# Varying a minibinder against a streptococcal bacteriocin immunity protein

The target is a bacteriocin immunity protein from Streptococcus.

Target sequence: MSGLNWFSGGNERQQQASLLIKDLVADLKQSGGKEPLQKVLLSFDEELKRGESSIPFILSRMTVAVSTVLKEHQITLSAKESDQLDDLYALLQIRYGY

Starting binder sequence: SDEEERAEIRRIIEELRAELRRIEKRVRKALGDEGKDEIDKRMMRIILRELRNLYDELVEEQERGGSVELMKEMIAYMRSLFRKLRRLAAR

Backbone model:
């Protein structure tokens, strides 16, 4: 999935996003009780790796899905976990001028 | 045909713009309701923001002659968000 897109900053940013997701999921596992959020994040990581949809569309769906899961499961993120999620959003938005 | 699908997408974009204007008024009214749950208000703000972002992205994709398949996916998702937002506003 890295053909012509391999030469753009999108592939590097996508790889960085995957690393952030892995780190965040690891921290969520340590906290315990946050499995629904882990599943949402890993699902979106799969979409990012496949490259079949636009980043703005993926980001919008992720934003709503994360917010929904946090609300429905009454999940409270630690300060570190919240910062990691913010870093992920910021990383994904830089390419498109958000 | 491709031309027919793109014409239909243009009509749908007009419908979505009108729907977005209507839901913005309903959400504004719901956000002003002191009896409404604050968690629901936060969720309504998030969904409305993402609907606006998606509308802009859909228009941009159409203007560049982009993927009909992607635009159909975006439209379907936007419609699901409108339904969720109406449900939240009605509570």
């Amino acid at each position: 999935m890295s053909g012509l897109n391999w030469f753009s900053g999108g592939n590097e940013r996508q790889q960085q996003a995957s690393l952030l997701i892995k780190d965040l999921v690891a921290d969520l596992k340590q906290s315990g009780g946050k499995e629904p959020l882990q599943k949402v994040l890993l699902s979106f990581d799969e979409e990012l790796k496949r490259g079949e949809s636009s980043i703005p569309f993926i980001l919008s769906r992720m934003t709503v899905a994360v917010s929904t899961v946090l609300k429905e499961h009454q999940i409270t993120l630690s300060a570190k976990e919240s910062d990691q999620l913010d870093d992920l959003y910021a990383l994904l938005q830089i390419r498109y001028g958000y | 045909s491709d031309e027919e699908e793109r014409a239909e997408i243009r009509r749908i974009i007009e419908e979505l713009r009108a729907e977005l204007r209507r839901i913005e008024k309903r959400v504004r009214k719901a956000l002003g309701d002191e009896g409404k749950d604050e968690i629901d208000k936060r969720m309504m703000r998030i969904i409305l923001r993402e609907l606006r972002n998606l509308y802009d992205e859909l228009v941009e994709e159409q203007e560049r002659g982009g993927s009909v398949e992607l635009m159909k996916e975006m439209i379907a998702y936007m419609r699901s968000l409108f339904r969720k937002l109406r449900r939240l506003a009605a509570r």

All structures and binding outcomes here are computational predictions, and none has been measured.

## The surface around target Phe57 and Ser60

The first variant puts arginine in place of binder Glu50, which hydrogen-bonds to target Ser60 and lies against Thr63 and Val64, and isoleucine in place of Leu54, which touches Phe57 and Ser60. Once both are in the sequence, predicted affinity is far lower. No reliable complex emerges, so the starting design remains the template, the best design so far, on which each variant is built. Reversing the charge at 50 may be responsible, though the substitutions cannot be separated.

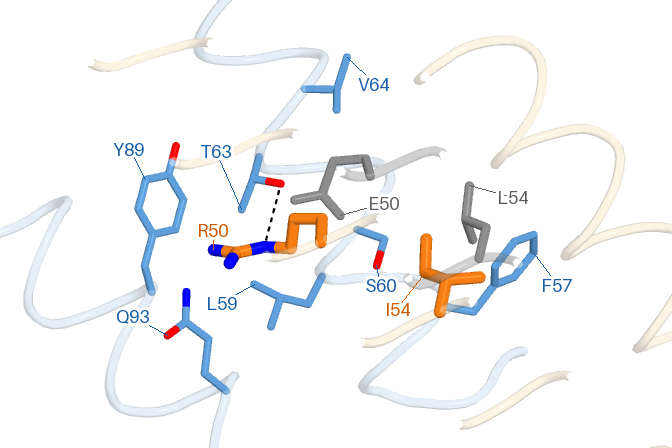
Arg50 and Ile54 near target Phe57, Ser60, Thr63 and Val64, with old side chains gray, new ones orange and target residues blue. Throughout, dashed lines are the polar contacts of just the one model drawn; only those that persist from model to model count as bonds in the text.

Next, glutamate replaces Leu70 and arginine replaces Glu73, two residues of the binder's third helix that rest on target Phe57. Predicted binding rises, and this becomes the template. Glu70 hydrogen-bonds to Ser53 and Ser54, including the latter's backbone, while Arg73 keeps the Phe57 contact and bonds to the Glu52 backbone. Together they probably suit the exposed polar groups of this target loop.

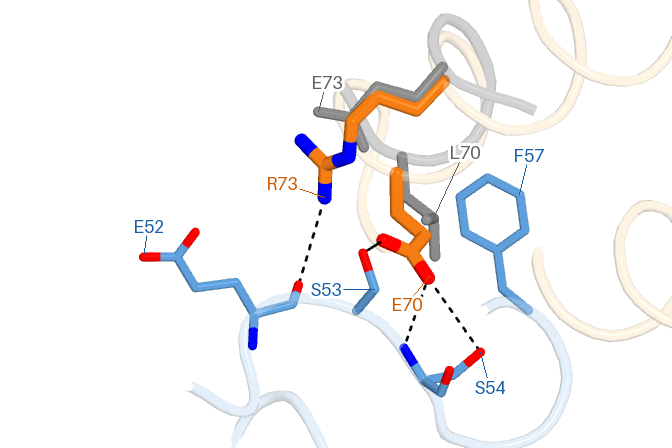
Glu70 and Arg73 with target Glu52, Ser53, Ser54 and Phe57.

Aspartate now goes in place of binder Glu57, which touches target Pro56 and pairs with Arg95. Threonine also replaces the loop-binding Glu70, and glutamate replaces Tyr77, which lies on Phe57 and Arg61. Modelled binding seems far weaker than the template's. There is no dependable pose to inspect, but shorter side chains and a charge in place of an aromatic ring could all contribute.

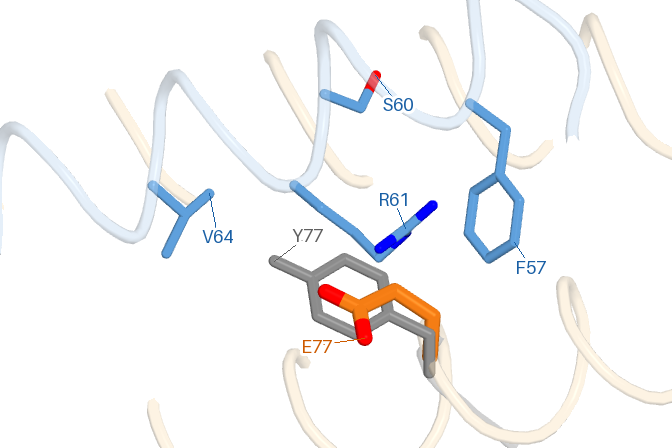
Glu77, overlaid on the template's pose, near target Phe57, Ser60, Arg61 and Val64.

The following variant has alanine in place of Arg73, the Glu52 partner, lysine in place of Ser80, which has no consistent contact, and methionine in place of Lys84, which hydrogen-bonds to target Thr68. With these in, expected affinity is about unchanged, and the template stands. Ala73 still touches Phe57, Lys80 finds no lasting partner, and Met84 only grazes Val64 and Thr68. The bonds to Glu52 and Thr68 disappear, as does Glu70's to Ser53, so they look dispensable unless something compensates.

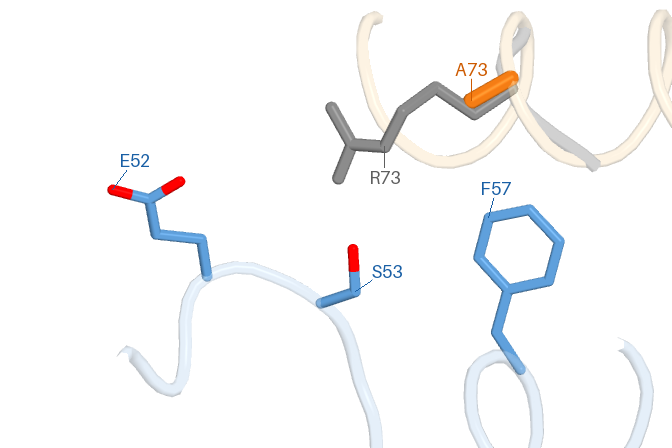
Ala73 beside target Glu52, Ser53 and Phe57.

Isoleucine alone then replaces Arg73, on Phe57 and the Glu52 backbone. Computed binding drops steeply. Ile73 keeps Phe57, but the Glu52 bond goes, and binder Glu70 loses its hold on Ser53 and the Ser54 backbone. Since the alanine variant manages without the Glu52 bond, the likelier cause is that a branched side chain unsettles its neighbour Glu70.

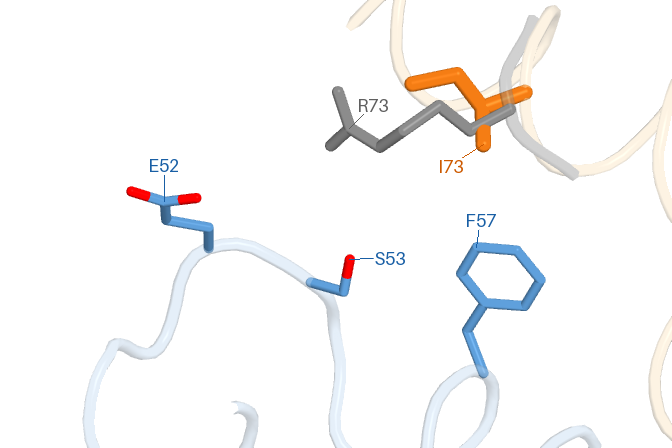
Ile73 beside target Glu52, Ser53 and Phe57.

## Target Ser67, and the rim at Arg95

Valine takes the place of Ile46, which sits against target Ser67 from the binder's second helix. Predicted binding strength seems level with the template's, and Ile46 is retained. Valine makes the same contact, suggesting that isoleucine's extra carbon adds little.

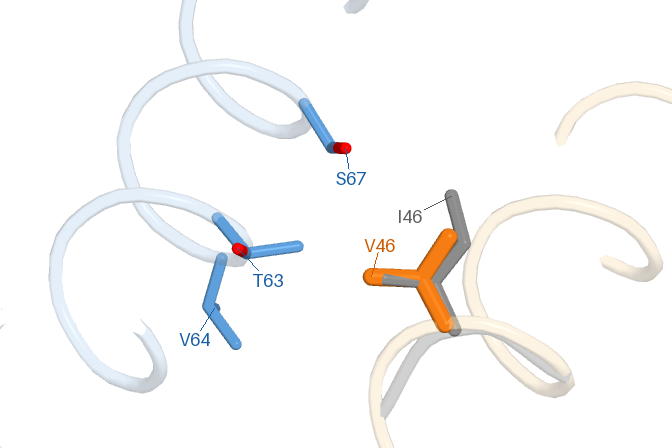
Val46 near target Thr63, Val64 and Ser67.

Alanine replaces Leu54, on target Phe57 and Ser60, and asparagine replaces binder Glu60, which forms a salt bridge with Arg95. Once these are in, modelled affinity is much lower. The binder has no convincing placement. Alanine may leave too little hydrophobic cover for Phe57, and neutral asparagine cannot form the salt bridge.

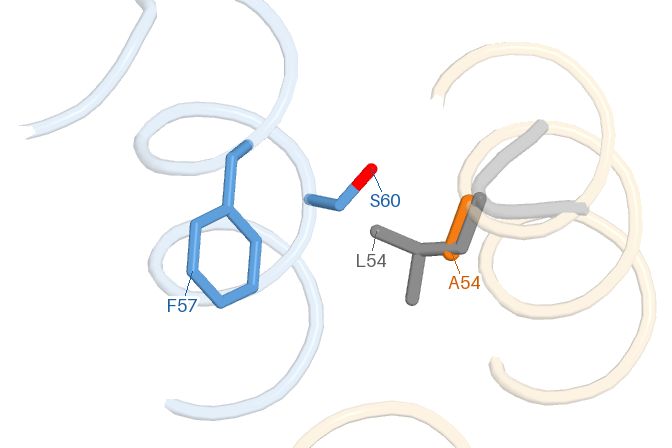
Ala54, overlaid on the template's pose, near target Phe57 and Ser60.

Another variant puts aspartate in place of Glu57 and glutamine in place of Glu60, both partners of target Arg95, with lysine in place of Arg73, on Glu52 and Phe57. Predicted binding drops. Asp57 keeps its salt bridge but leaves Pro56, Gln60 has no regular partner, and Lys73 holds only Phe57. Glu70 also loses its Ser53 bond. Several modest losses probably add up.

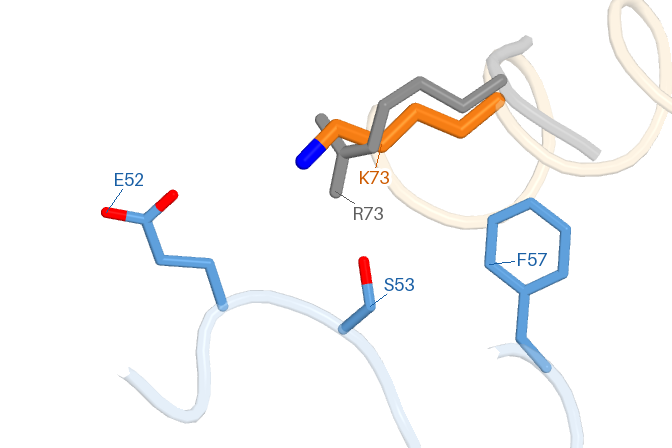
Lys73 beside target Glu52, Ser53 and Phe57.

## The Glu52 to Ser54 loop and the helix bearing Val64

Phenylalanine goes in place of Arg73, again the residue touching target Phe57 and the Glu52 backbone. Computed binding appears weaker than the template's. The ring lies against Phe57 and Arg61 but cannot bond to Glu52, and Glu70 lets go of the Ser54 backbone. That last bond also breaks with isoleucine yet survives with alanine, so it may matter more than added packing.

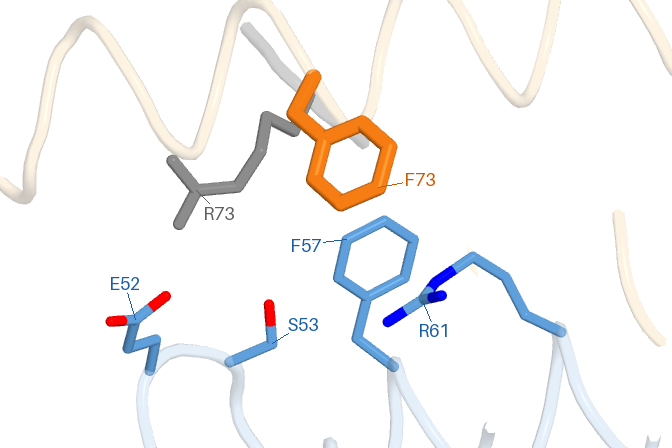
Phe73 with target Glu52, Ser53, Phe57 and Arg61.

Tyrosines replace both Ile46, on target Ser67, and Arg49, which just brushes Thr63. With the pair in the sequence, expected affinity is far lower. No trustworthy complex is modelled. Position 46 accepts isoleucine or valine, so a large ring may crowd the target helix, although Tyr49 could share the blame.

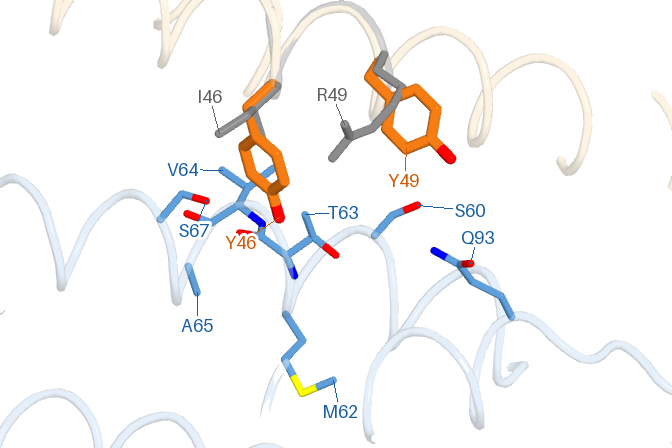
Tyr46 and Tyr49, overlaid on the template's pose, near target Ser60, Thr63, Val64 and Ser67.

Arginine is placed at 81, where the binder's leucine rests on target Val64. Predicted binding falls sharply. The model finds no settled pose, plausibly because a charged group is costly to bury against valine, which offers it no polar partner.

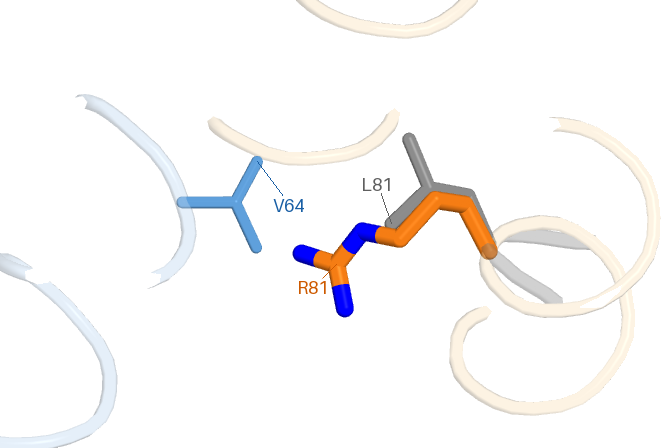
Arg81, overlaid on the template's pose, beside target Val64.

Asparagine replaces Glu70, the hydrogen-bond partner of target Ser53 and Ser54. Modelled binding strength seems lower than the template's. Asn70 makes none of those bonds and only skims Phe57. Being polar is apparently not enough here: the loop seems to need glutamate's reach, its charge, or both.

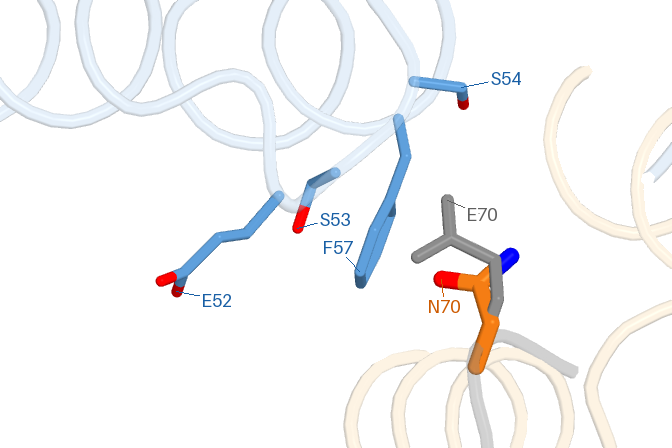
Asn70 with target Glu52, Ser53, Ser54 and Phe57.

Tyrosine goes in place of Ile47, which is only just in touch with target Val64. Once it is in, predicted affinity is higher, and this variant becomes the template. The ring settles onto Val64, probably covering hydrophobic surface that isoleucine hardly reaches. The gain comes despite the loss of binder Asp40's salt bridge to Lys71.

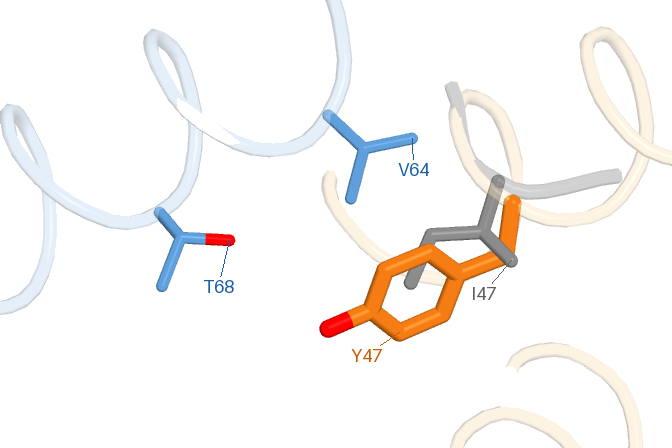
Tyr47 with target Val64 and Thr68.

## Target Lys71 and the patch from Pro56 to Val64

Arginine replaces Met43, which lies along target Ser67 and Lys71, and tryptophan replaces Tyr77, on Phe57 and Arg61. Computed binding drops a long way. No credible pose results. Arginine would bring a positive charge close to Lys71, and tryptophan adds bulk, so either could interfere.

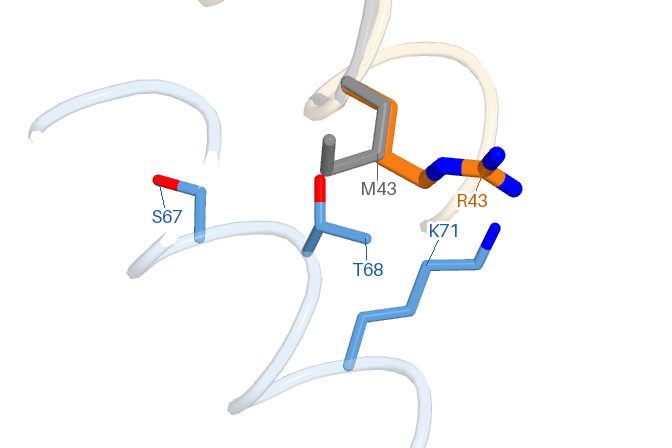
Arg43, overlaid on the template's pose, near target Ser67, Thr68 and Lys71.

Tryptophan in place of Tyr77 is next combined with glutamine in place of Leu54; both old residues touch target Phe57. Predicted binding seems weaker than the template's. Trp77 keeps Phe57 and Arg61, reaches Val64 and hydrogen-bonds to Ser60. Gln54 keeps Phe57 and Ser60 and bonds to the Pro56 backbone, and binder Glu57 regains a salt bridge to Arg95. Leu81, however, comes off Val64. The large indole may displace it, or burying glutamine may cost more than its bond returns.

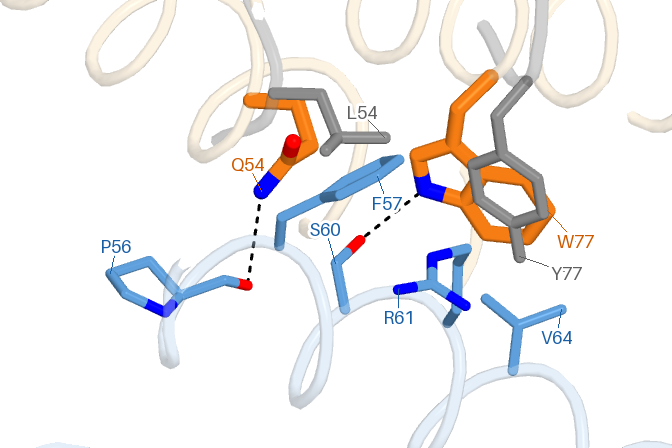
Trp77 and Gln54 with target Pro56, Phe57, Ser60, Arg61 and Val64.

Tryptophans now replace Glu57, on target Pro56, and Met74, on Phe57, while glutamine replaces Tyr77, on Phe57 and Arg61. With these substitutions, expected affinity is much lower. Trp57 spreads over Pro56, Phe57 and Ser60, and the other two keep their partners, but the binder shifts. Its Asp37 and Asp40 pair with Lys71 and Tyr47 bonds to Thr68, while Ile39 leaves Lys71, Glu50 leaves Thr63 and Leu54 leaves Ser60. The added bulk may push the helices out of their better fit.

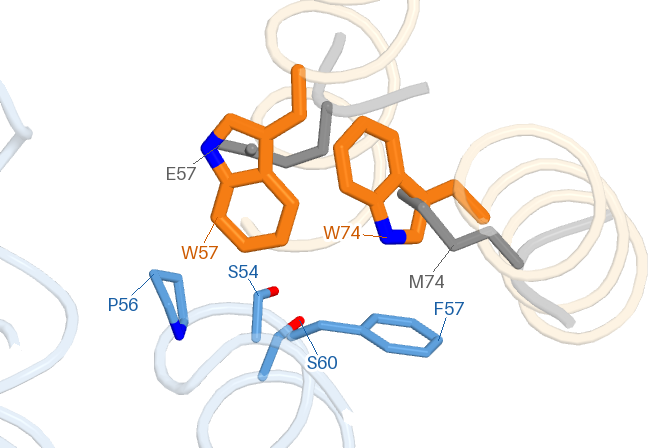
Trp57 and Trp74 with target Ser54, Pro56, Phe57 and Ser60.

Arginine goes in place of Asn53, which grazes target Ser60, valine in place of Leu54, on Phe57 and Ser60, and phenylalanine in place of Tyr77, on Phe57 and Arg61. Predicted binding rises, and all three are kept. Arg53 remains marginal and Val54 touches only Phe57, while Phe77 spans Phe57, Ser60, Arg61 and Val64. Tyr47 gains a hydrogen bond to Thr68, and Arg73 loses its bond to Glu52. Trimming 54 and removing the hydroxyl at 77 may let the ring seat more closely, though no variant isolates this.

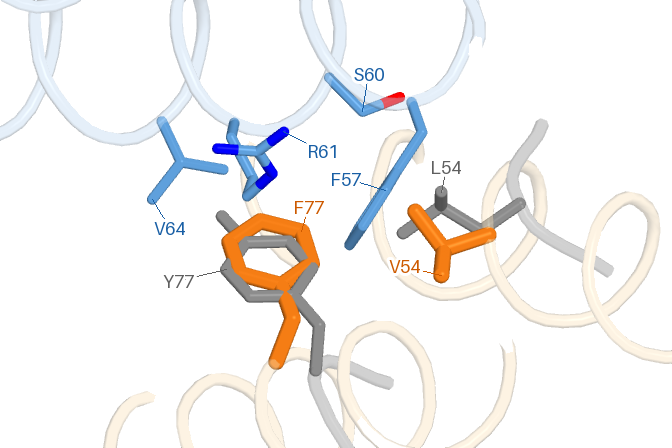
Phe77 and Val54 with target Phe57, Ser60, Arg61 and Val64.

## What the target wants from a binder

That last variant is the best overall, with a confidently modelled interface and predicted binding far stronger than the starting design's. It carries Tyr47, Arg53, Val54, Glu70, Arg73 and Phe77.

Final binder sequence: SDEEERAEIRRIIEELRAELRRIEKRVRKALGDEGKDEIDKRMMRIYLRELRRVYDELVEEQERGGSVEEMKRMIAFMRSLFRKLRRLAAR

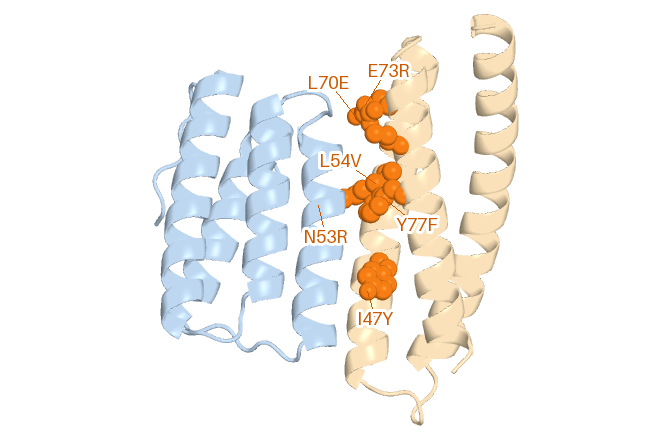
The final complex, target pale blue and binder pale orange, with side chains that differ from the start as orange spheres.

The predictions favor a snug, mostly hydrophobic centre over target Phe57 and Val64. On the binder, that means valine or leucine at 54, methionine at 74, phenylalanine or tyrosine at 77, leucine at 81, and tyrosine at 47, whose hydroxyl can reach Thr68. Ile39, Met43 and a compact aliphatic residue at 46 extend the contact to Ser67 and Lys71.

Among polar residues, they favor glutamate at 70 for the Ser53 and Ser54 loop, with arginine beside it at 73. The best design also retains Glu50 on Ser60 and Glu57 on Pro56, though neither is varied alone. The salt bridges to Lys71 and Arg95 appear optional.

The clearest things to avoid are arginine at 81, isoleucine or phenylalanine at 73, and asparagine at 70. Arginine at 43 or 50, tyrosine at 46 or 49, alanine or glutamine at 54, polar replacements at 77 and tryptophans around Phe57 are also suspect, but only from combined substitutions. Extra contacts do not guarantee stronger predicted binding, particularly when neighbouring binder residues lose theirs.